# Replacements in a nanobody against a phage tail collar domain-containing protein

The target is a phage tail collar domain-containing protein from the Terrabacteria group.

Target sequence: MDCFIGQIELFPYNFVPQDWIACEGQLLQINANQALYSLLGARYGGNGSTTFGIPNLRGAEPVPGMIYCMALVGLYPMRS

Starting nanobody, numbered sequentially along the chain: EVQLQESGGGLVQAGGSLRLSCAASGRTFSSTSMGWFRQAPGKEREFVAEIYVSRGTTYYADSVKGRFTISRDNAKNTVYLQMNSLKPEDTAVYYCAAVDYSSGGKEYWGQGTQVTVSS

Structure prediction before any mutation:
């Protein structure tokens, strides 16, 4: 099964894989990420009109050097 | 607001084929994902297939990969599920679902269409 949009994984890499973003509290453009915004809203920041935020998980890693990343593409998780 | 109408269900022998249709009214396909779920008697509803309509990207449950194909017709605002090599285990009510990203991810569900695969 493919991963879900917005799924968070812990990676042992020193780089961020293609189609993922490090969970560092960045702001993303809603127009470019409509599906992700529909799942997250503005609960992690942004103005909720043009931008929204993603979680900041820096410092929560169980081992220094690992990276929490969020999938930018994948299956949309239907809630019903 | 999106309204969904399924069609194409019925009775078919194992090994046969059916094509389900789901017509969406009210919205263009540019900000939606659409998909199919199914529910057999006494079981939980399960995911079958999904299409991210604006890009055409498709996703499938492992149990149907290689046998089922989801596709779209943007001019008709319609999504199809082509079901080949049907098995008795595919017997279920099939539901069309859509999510509209521009409305905060509001989900819409059809009424369902029965598919029965006889051995």

All structures and binding outcomes described here come from computation, and none is an experimental measurement.

## Variant 1: A98I and G105N

With A98I and G105N, predicted binding is weaker than for the parent, the best design so far and here the starting nanobody. Both positions lie in CDR3, where A98 grazes target M78 and G105 grazes target S38 and Y76. The variant has no reliable modelled pose. Larger side chains may crowd these sites, but the two effects cannot be separated.

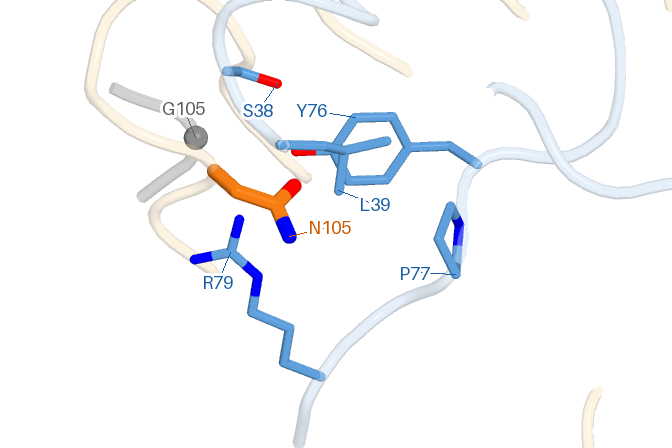
G105N is overlaid on the parent's pose near target S38, Y76 and R79, with the old side chain gray, the new one orange and target residues blue. Only one of the repeated predictions is pictured each time, with dashes for its possible hydrogen bonds; the description keeps to bonds found in a majority of the models.

## Variant 2: Y101R and E107L

The CDR3 pair Y101R and E107L ranks worse. In the parent, Y101 rests against target Y76 and the helical residues Q34, A35 and S38. Binder E107 lies along target M78 and R79 and hydrogen-bonds to R79 and S80. The new pose is uncertain, and either the missing ring or leucine's inability to form side-chain hydrogen bonds could be responsible.

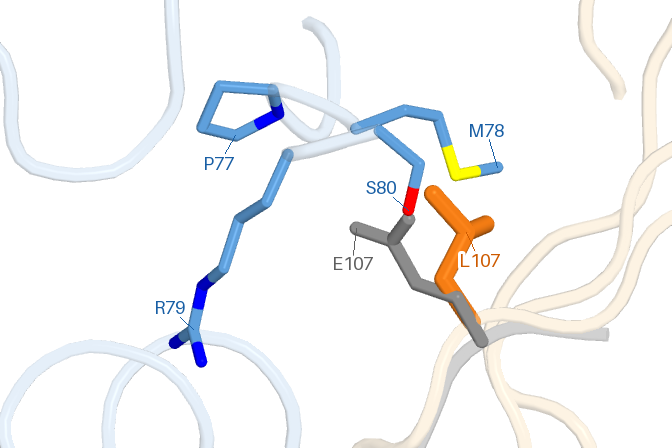
E107L is superimposed on the parent's pose beside target P77, M78, R79 and S80.

## Variant 3: Y101N

On its own, Y101N has a negative predicted effect. No dependable placement emerges for the nanobody. Asparagine is short and polar, so it probably cannot span target Q34, A35, S38 and Y76 as the broad tyrosine ring does.

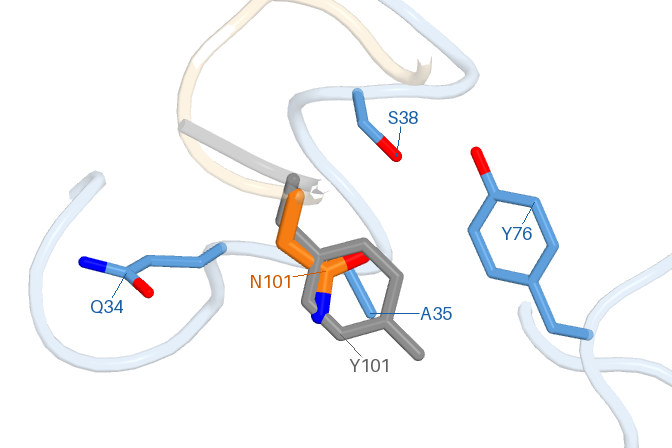
Y101N is shown on the parent's pose with target Q34, A35, S38 and Y76.

## Variant 4: Y59H

Predicted binding weakens with Y59H in CDR2. The parent's tyrosine contacts target D2, G74 and L75 and hydrogen-bonds to the G74 backbone. Histidine keeps an aromatic ring but has a shorter reach, which may prevent it from doing both jobs. Its own contacts cannot be assigned with confidence.

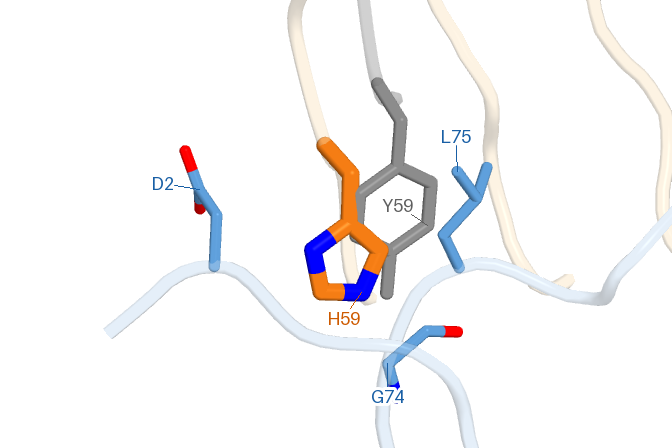
Y59H is drawn with target D2, G74 and L75.

## Variant 5: Y101L and G105V

Combining Y101L and G105V in CDR3 gives a variant that ranks worse. Leucine replaces the flat ring that covers target Q34, A35, S38 and Y76, while valine adds a branched side chain where glycine just brushes target S38 and Y76. The added aliphatic surface yields no convincing complex, and either replacement may be the cause.

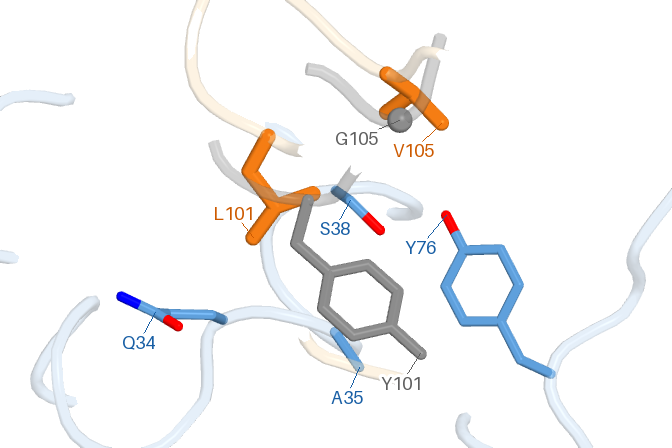
Y101L and G105V appear alongside target Q34, A35, S38 and Y76.

## Variant 6: Y101V

The predicted effect of Y101V is negative. Valine is hydrophobic but probably too short to bridge the target's helical patch and Y76, and the binding mode is unresolved. Together with Y101N, this suggests that the size and shape of tyrosine matter, since neither a small polar nor a small nonpolar residue substitutes for it.

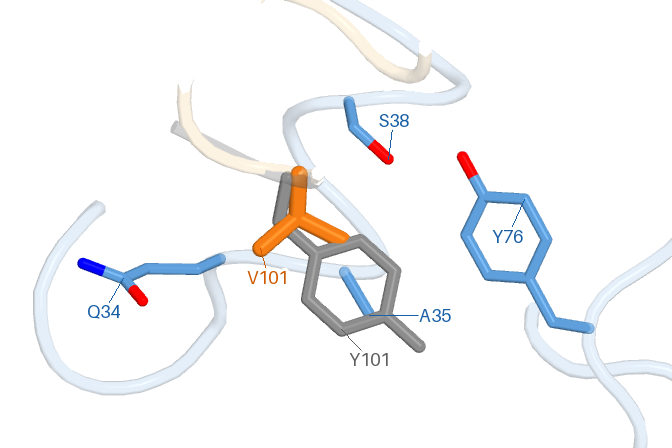
Y101V is shown next to target Q34, A35, S38 and Y76.

## Variant 7: E50I and Y59R

E50I and Y59R, both in CDR2, together weaken predicted binding. Parent E50 sits against target L75 and Y76 and hydrogen-bonds to the Y76 backbone, a bond that an isoleucine side chain cannot make. Arginine at 59 could in principle pair with target D2, but it gives up the ring lying against target G74 and L75. The model settles on no pose that would distinguish these effects.

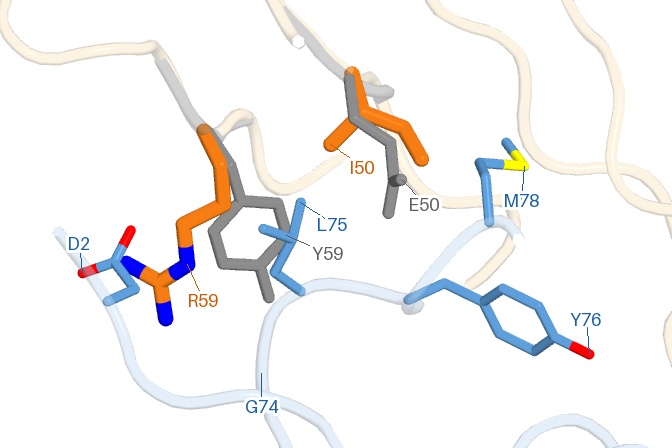
Y59R and E50I are mapped onto the parent's pose near target D2, G74, L75, Y76 and M78.

## Variant 8: A98T and E107F

The variant carrying A98T and E107F in CDR3 ranks worse. Threonine enlarges a residue that only skims target M78. Phenylalanine might suit that methionine, but its ring cannot reproduce the glutamate's hydrogen bonds to target R79 and S80. With the placement in doubt, this lost bonding is only one possible explanation.

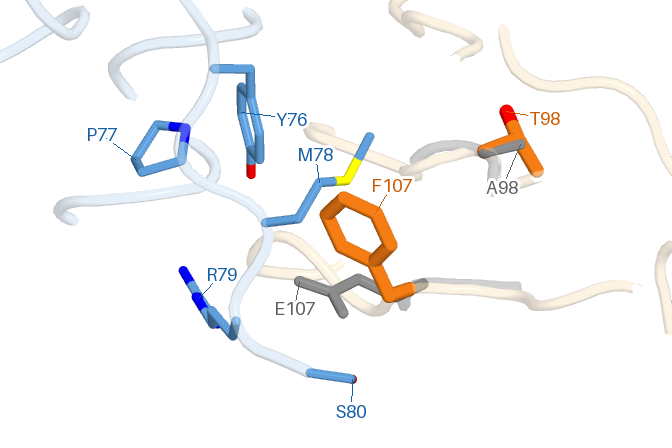
E107F and A98T are overlaid on the parent's pose along target Y76 to S80.

## Variant 9: Y59L

For Y59L, predicted binding is weaker. Leucine could offer nonpolar contact to target L75, yet it has no hydroxyl for the G74 backbone, and no trustworthy pose results. As with histidine, the likely shortcoming is that it lacks tyrosine's combination of a broad ring and a far-reaching polar tip.

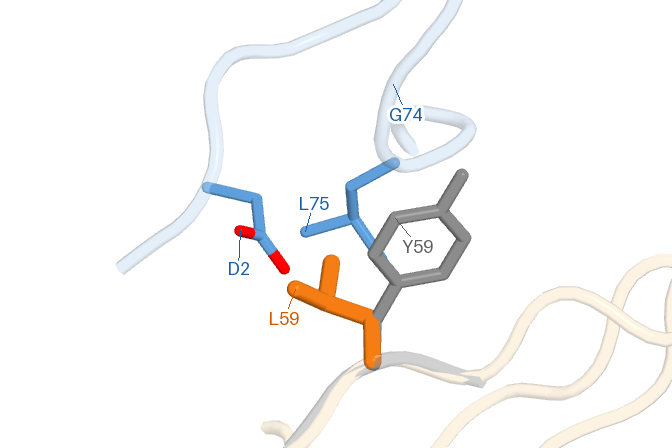
Y59L is placed on the parent's pose beside target D2, G74 and L75.

## Variant 10: V99M and E107F

Pairing V99M with E107F has a negative predicted effect. In CDR3, the compact V99 nestles against target Y76 and M78, where a longer, more flexible methionine may fit less well. Position 107 again loses its polar group beside target R79 and S80. The complex is poorly defined, and V99M cannot be judged apart from its partner.

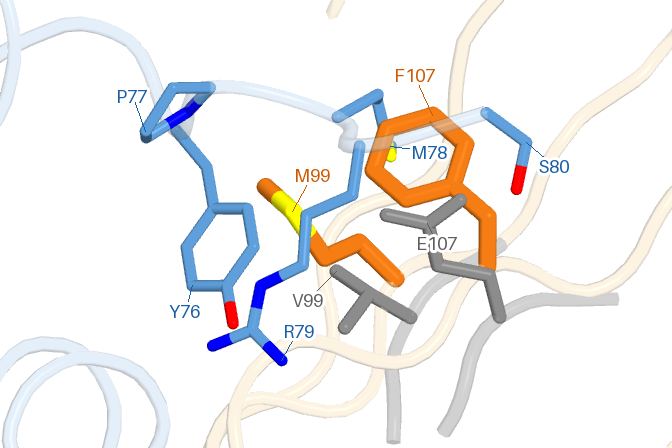
E107F and V99M are superimposed on the parent's pose with target Y76 to S80.

## Variant 11: S103Y and E107L

S103Y with E107L ranks worse than the parent. S103, in CDR3, has no persistent target contact, whereas E107 hydrogen-bonds to target R79 and S80. The variant cannot be positioned reliably. Every variant so far with a nonpolar residue at 107 ranks worse, which hints at a need for polarity, although each carries a second replacement.

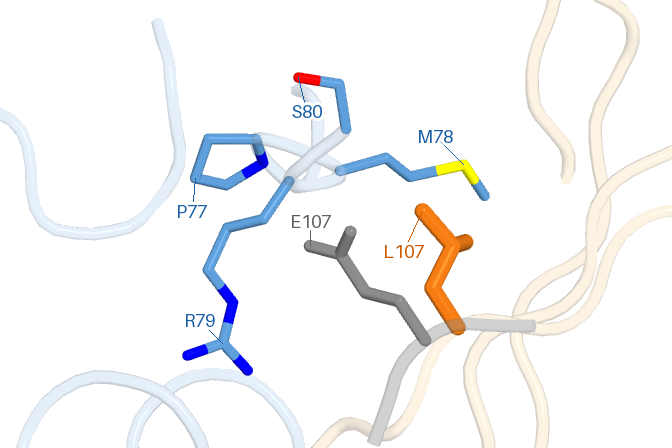
E107L is drawn with target P77, M78, R79 and S80.

## Variant 12: G105L

G105L alone makes predicted binding weaker. Rather than turning glycine's slight contact with target S38 and Y76 into firm packing, it leaves the pose indeterminate. There may be little room for a side chain here, or CDR3 may need a backbone conformation that glycine adopts most easily.

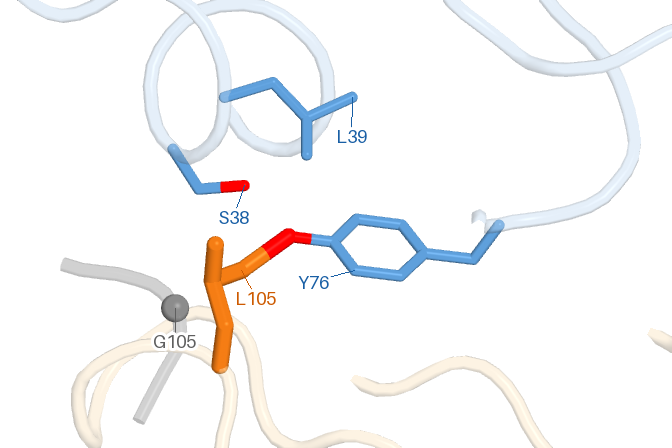
G105L is shown near target S38, L39 and Y76.

## Variant 13: G104E and G105K

The predicted effect of G104E with G105K is negative. Both CDR3 glycines lightly touch target S38, and G105 also reaches target Y76. With long, charged side chains in their place, no credible arrangement is found. Crowding or reduced backbone freedom would fit all the results at 105, while the role of 104 remains unseparated.

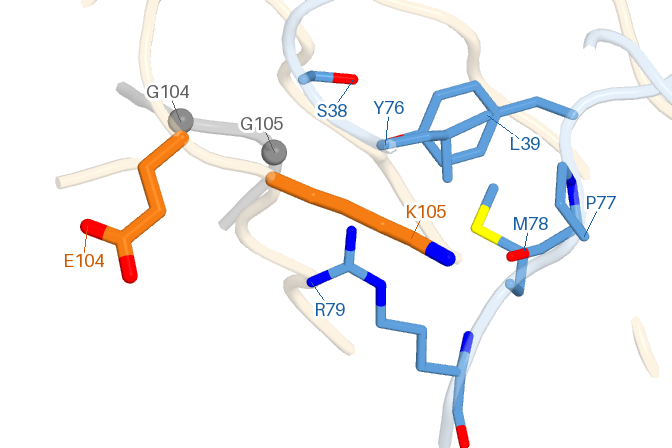
G105K and G104E are laid over the parent's pose near target S38, L39 and Y76 to R79.

## Variant 14: E107Q

With E107Q, predicted binding is stronger, and this variant becomes the parent. Glutamine keeps the contacts with target M78 and R79 and the hydrogen bond to the R79 backbone, but loses the bonds to target S80. Elsewhere, binder E50 gains contact with target M78, and framework R45 no longer bonds to the S80 backbone.

The improvement therefore comes despite lost hydrogen bonds, and the contacts do not fully explain it. A neutral amide may be less costly to shield from water than a carboxylate, while retaining the bonding ability that leucine and phenylalanine lack.

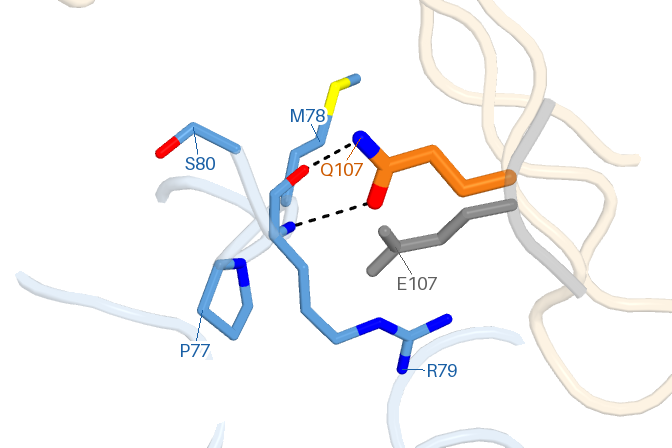
E107Q appears beside target P77, M78, R79 and S80.

## Variant 15: E50Q and T57S

Adding the CDR2 replacements E50Q and T57S gives a design that ranks better, and both are carried forward with E107Q. Like the glutamate, Q50 contacts target L75, Y76 and M78 and hydrogen-bonds to the Y76 backbone. Neither residue at 57 consistently touches the target. The unchanged contacts offer no explanation. Removing a charge from these largely nonpolar surroundings is a plausible one, but T57S may also contribute.

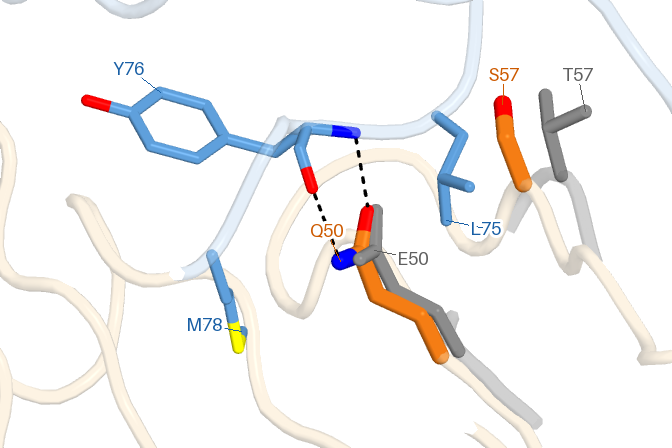
E50Q and T57S are shown with target L75, Y76 and M78.

## Variant 16: S33H and Y52H

Predicted binding is weaker with S33H in CDR1 and Y52H in CDR2. Where serine only grazes target Y76 and M78, H33 makes firmer contact with Y76. However, the parent's Y52 lies against target G74 and hydrogen-bonds to the backbone of G74 and Y76, while H52 keeps no lasting contact. That loss probably outweighs any gain at 33, though neither replacement is tested alone.

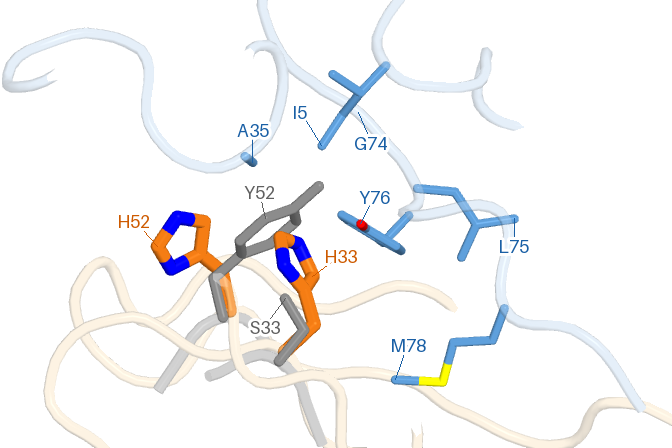
S33H and Y52H are drawn among target I5, A35, G74, L75, Y76 and M78.

## Variant 17: Q50Y

Q50Y ranks far worse than the parent. Glutamine fits against target L75, Y76 and M78 while bonding to the Y76 backbone, whereas the tyrosine variant has no well-supported pose. The rigid ring is probably too bulky here, and its hydroxyl is unlikely to land where the amide does.

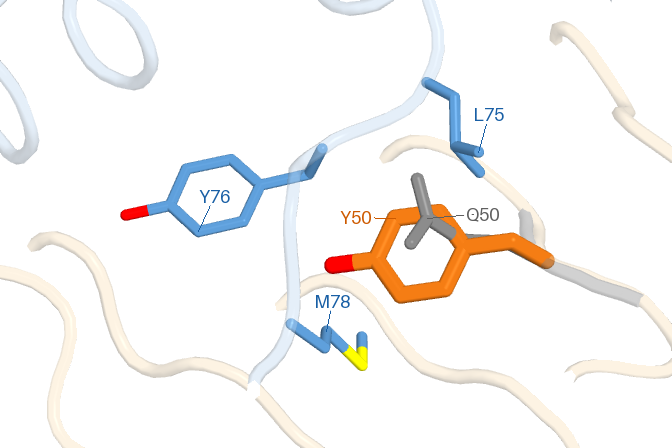
Q50Y is overlaid on the parent's pose against target L75, Y76 and M78.

## Variant 18: Q50Y and R55M

When Q50Y is joined by R55M, the predicted effect is strongly negative. R55, also in CDR2, makes no regular contact with the target, and the placement is again unreliable. Because Q50Y alone produces a large drop, disruption around target L75, Y76 and M78 is a sufficient explanation, and R55M does not rescue it.

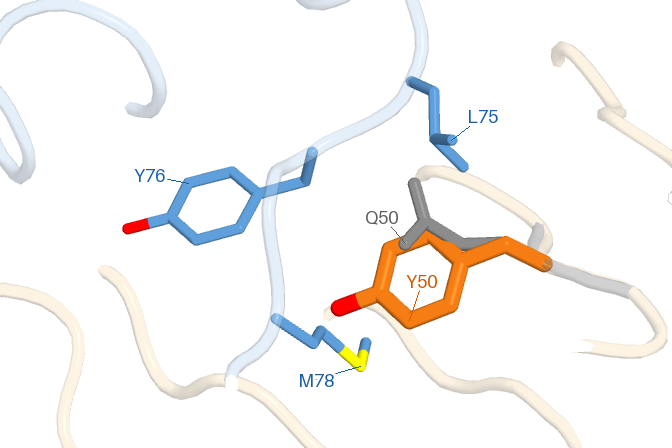
Q50Y is superimposed on the parent's pose beside target L75, Y76 and M78.

## Variant 19: T32S and S33L

The CDR1 replacements T32S and S33L strengthen predicted binding, and both are kept. Position 32 has no stable target contact before or after. L33 presses against target Y76 and M78, which serine only brushes. Binder Y52 also gains packing with target Y76, while Q50 loses contact with M78. Better nonpolar coverage by leucine is the likely reason, although the effect of T32S is not isolated.

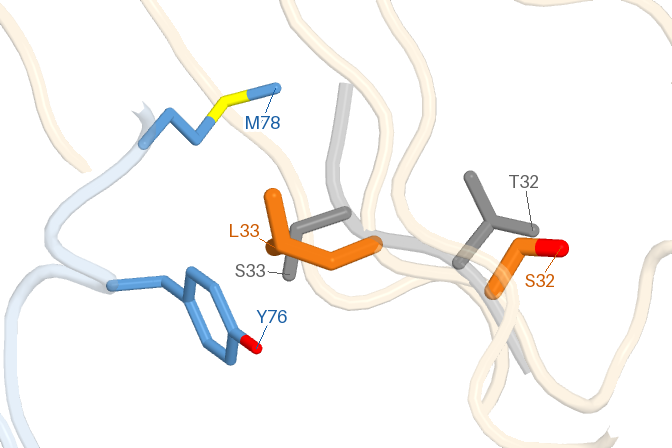
S33L and T32S are shown with target Y76 and M78.

## Final design

The best design overall carries T32S, S33L, E50Q, T57S and E107Q. It ranks far better than the starting nanobody, and its predicted interface is moderately confident.

Final sequence: EVQLQESGGGLVQAGGSLRLSCAASGRTFSSSLMGWFRQAPGKEREFVAQIYVSRGSTYYADSVKGRFTISRDNAKNTVYLQMNSLKPEDTAVYYCAAVDYSSGGKQYWGQGTQVTVSS

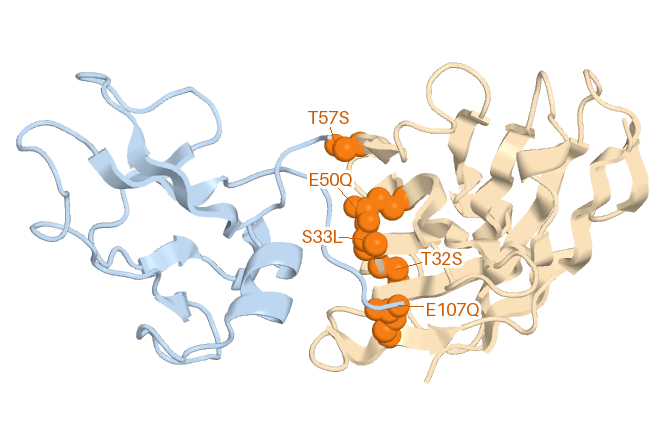
The whole final complex has the target in pale blue, the nanobody in pale orange and the side chains that differ from the start as orange spheres.

## What the predictions favor against this target

The modelled interface centers on the target loop from G74 to S80, which offers both hydrophobic side chains and accessible backbone. For target Y76 and M78, the predictions favor medium-sized aliphatic partners, as in binder L33 and V99. For the backbone of target Y76 and R79, they favor glutamines at binder positions 50 and 107, which hydrogen-bond without carrying a charge. The evidence for glutamine over glutamate is most direct at 107.

Tyrosines are favored around this core. Binder Y52 and Y59 bond to the backbone of target G74, and Y101 bridges target Y76 and the helical Q34 and A35. Framework residues, untested by replacement, complete the surface: F37 meets target M78 and S80, F47 meets L75, W109 meets S80, and K65 forms a salt bridge with D2.

The predictions disfavor smaller residues at binder positions 59 and 101, a bulky ring at 50, and replacing the glycine at 105. On the less direct evidence of paired replacements, they also disfavor nonpolar residues at 107, histidine at 52 and larger side chains at 98.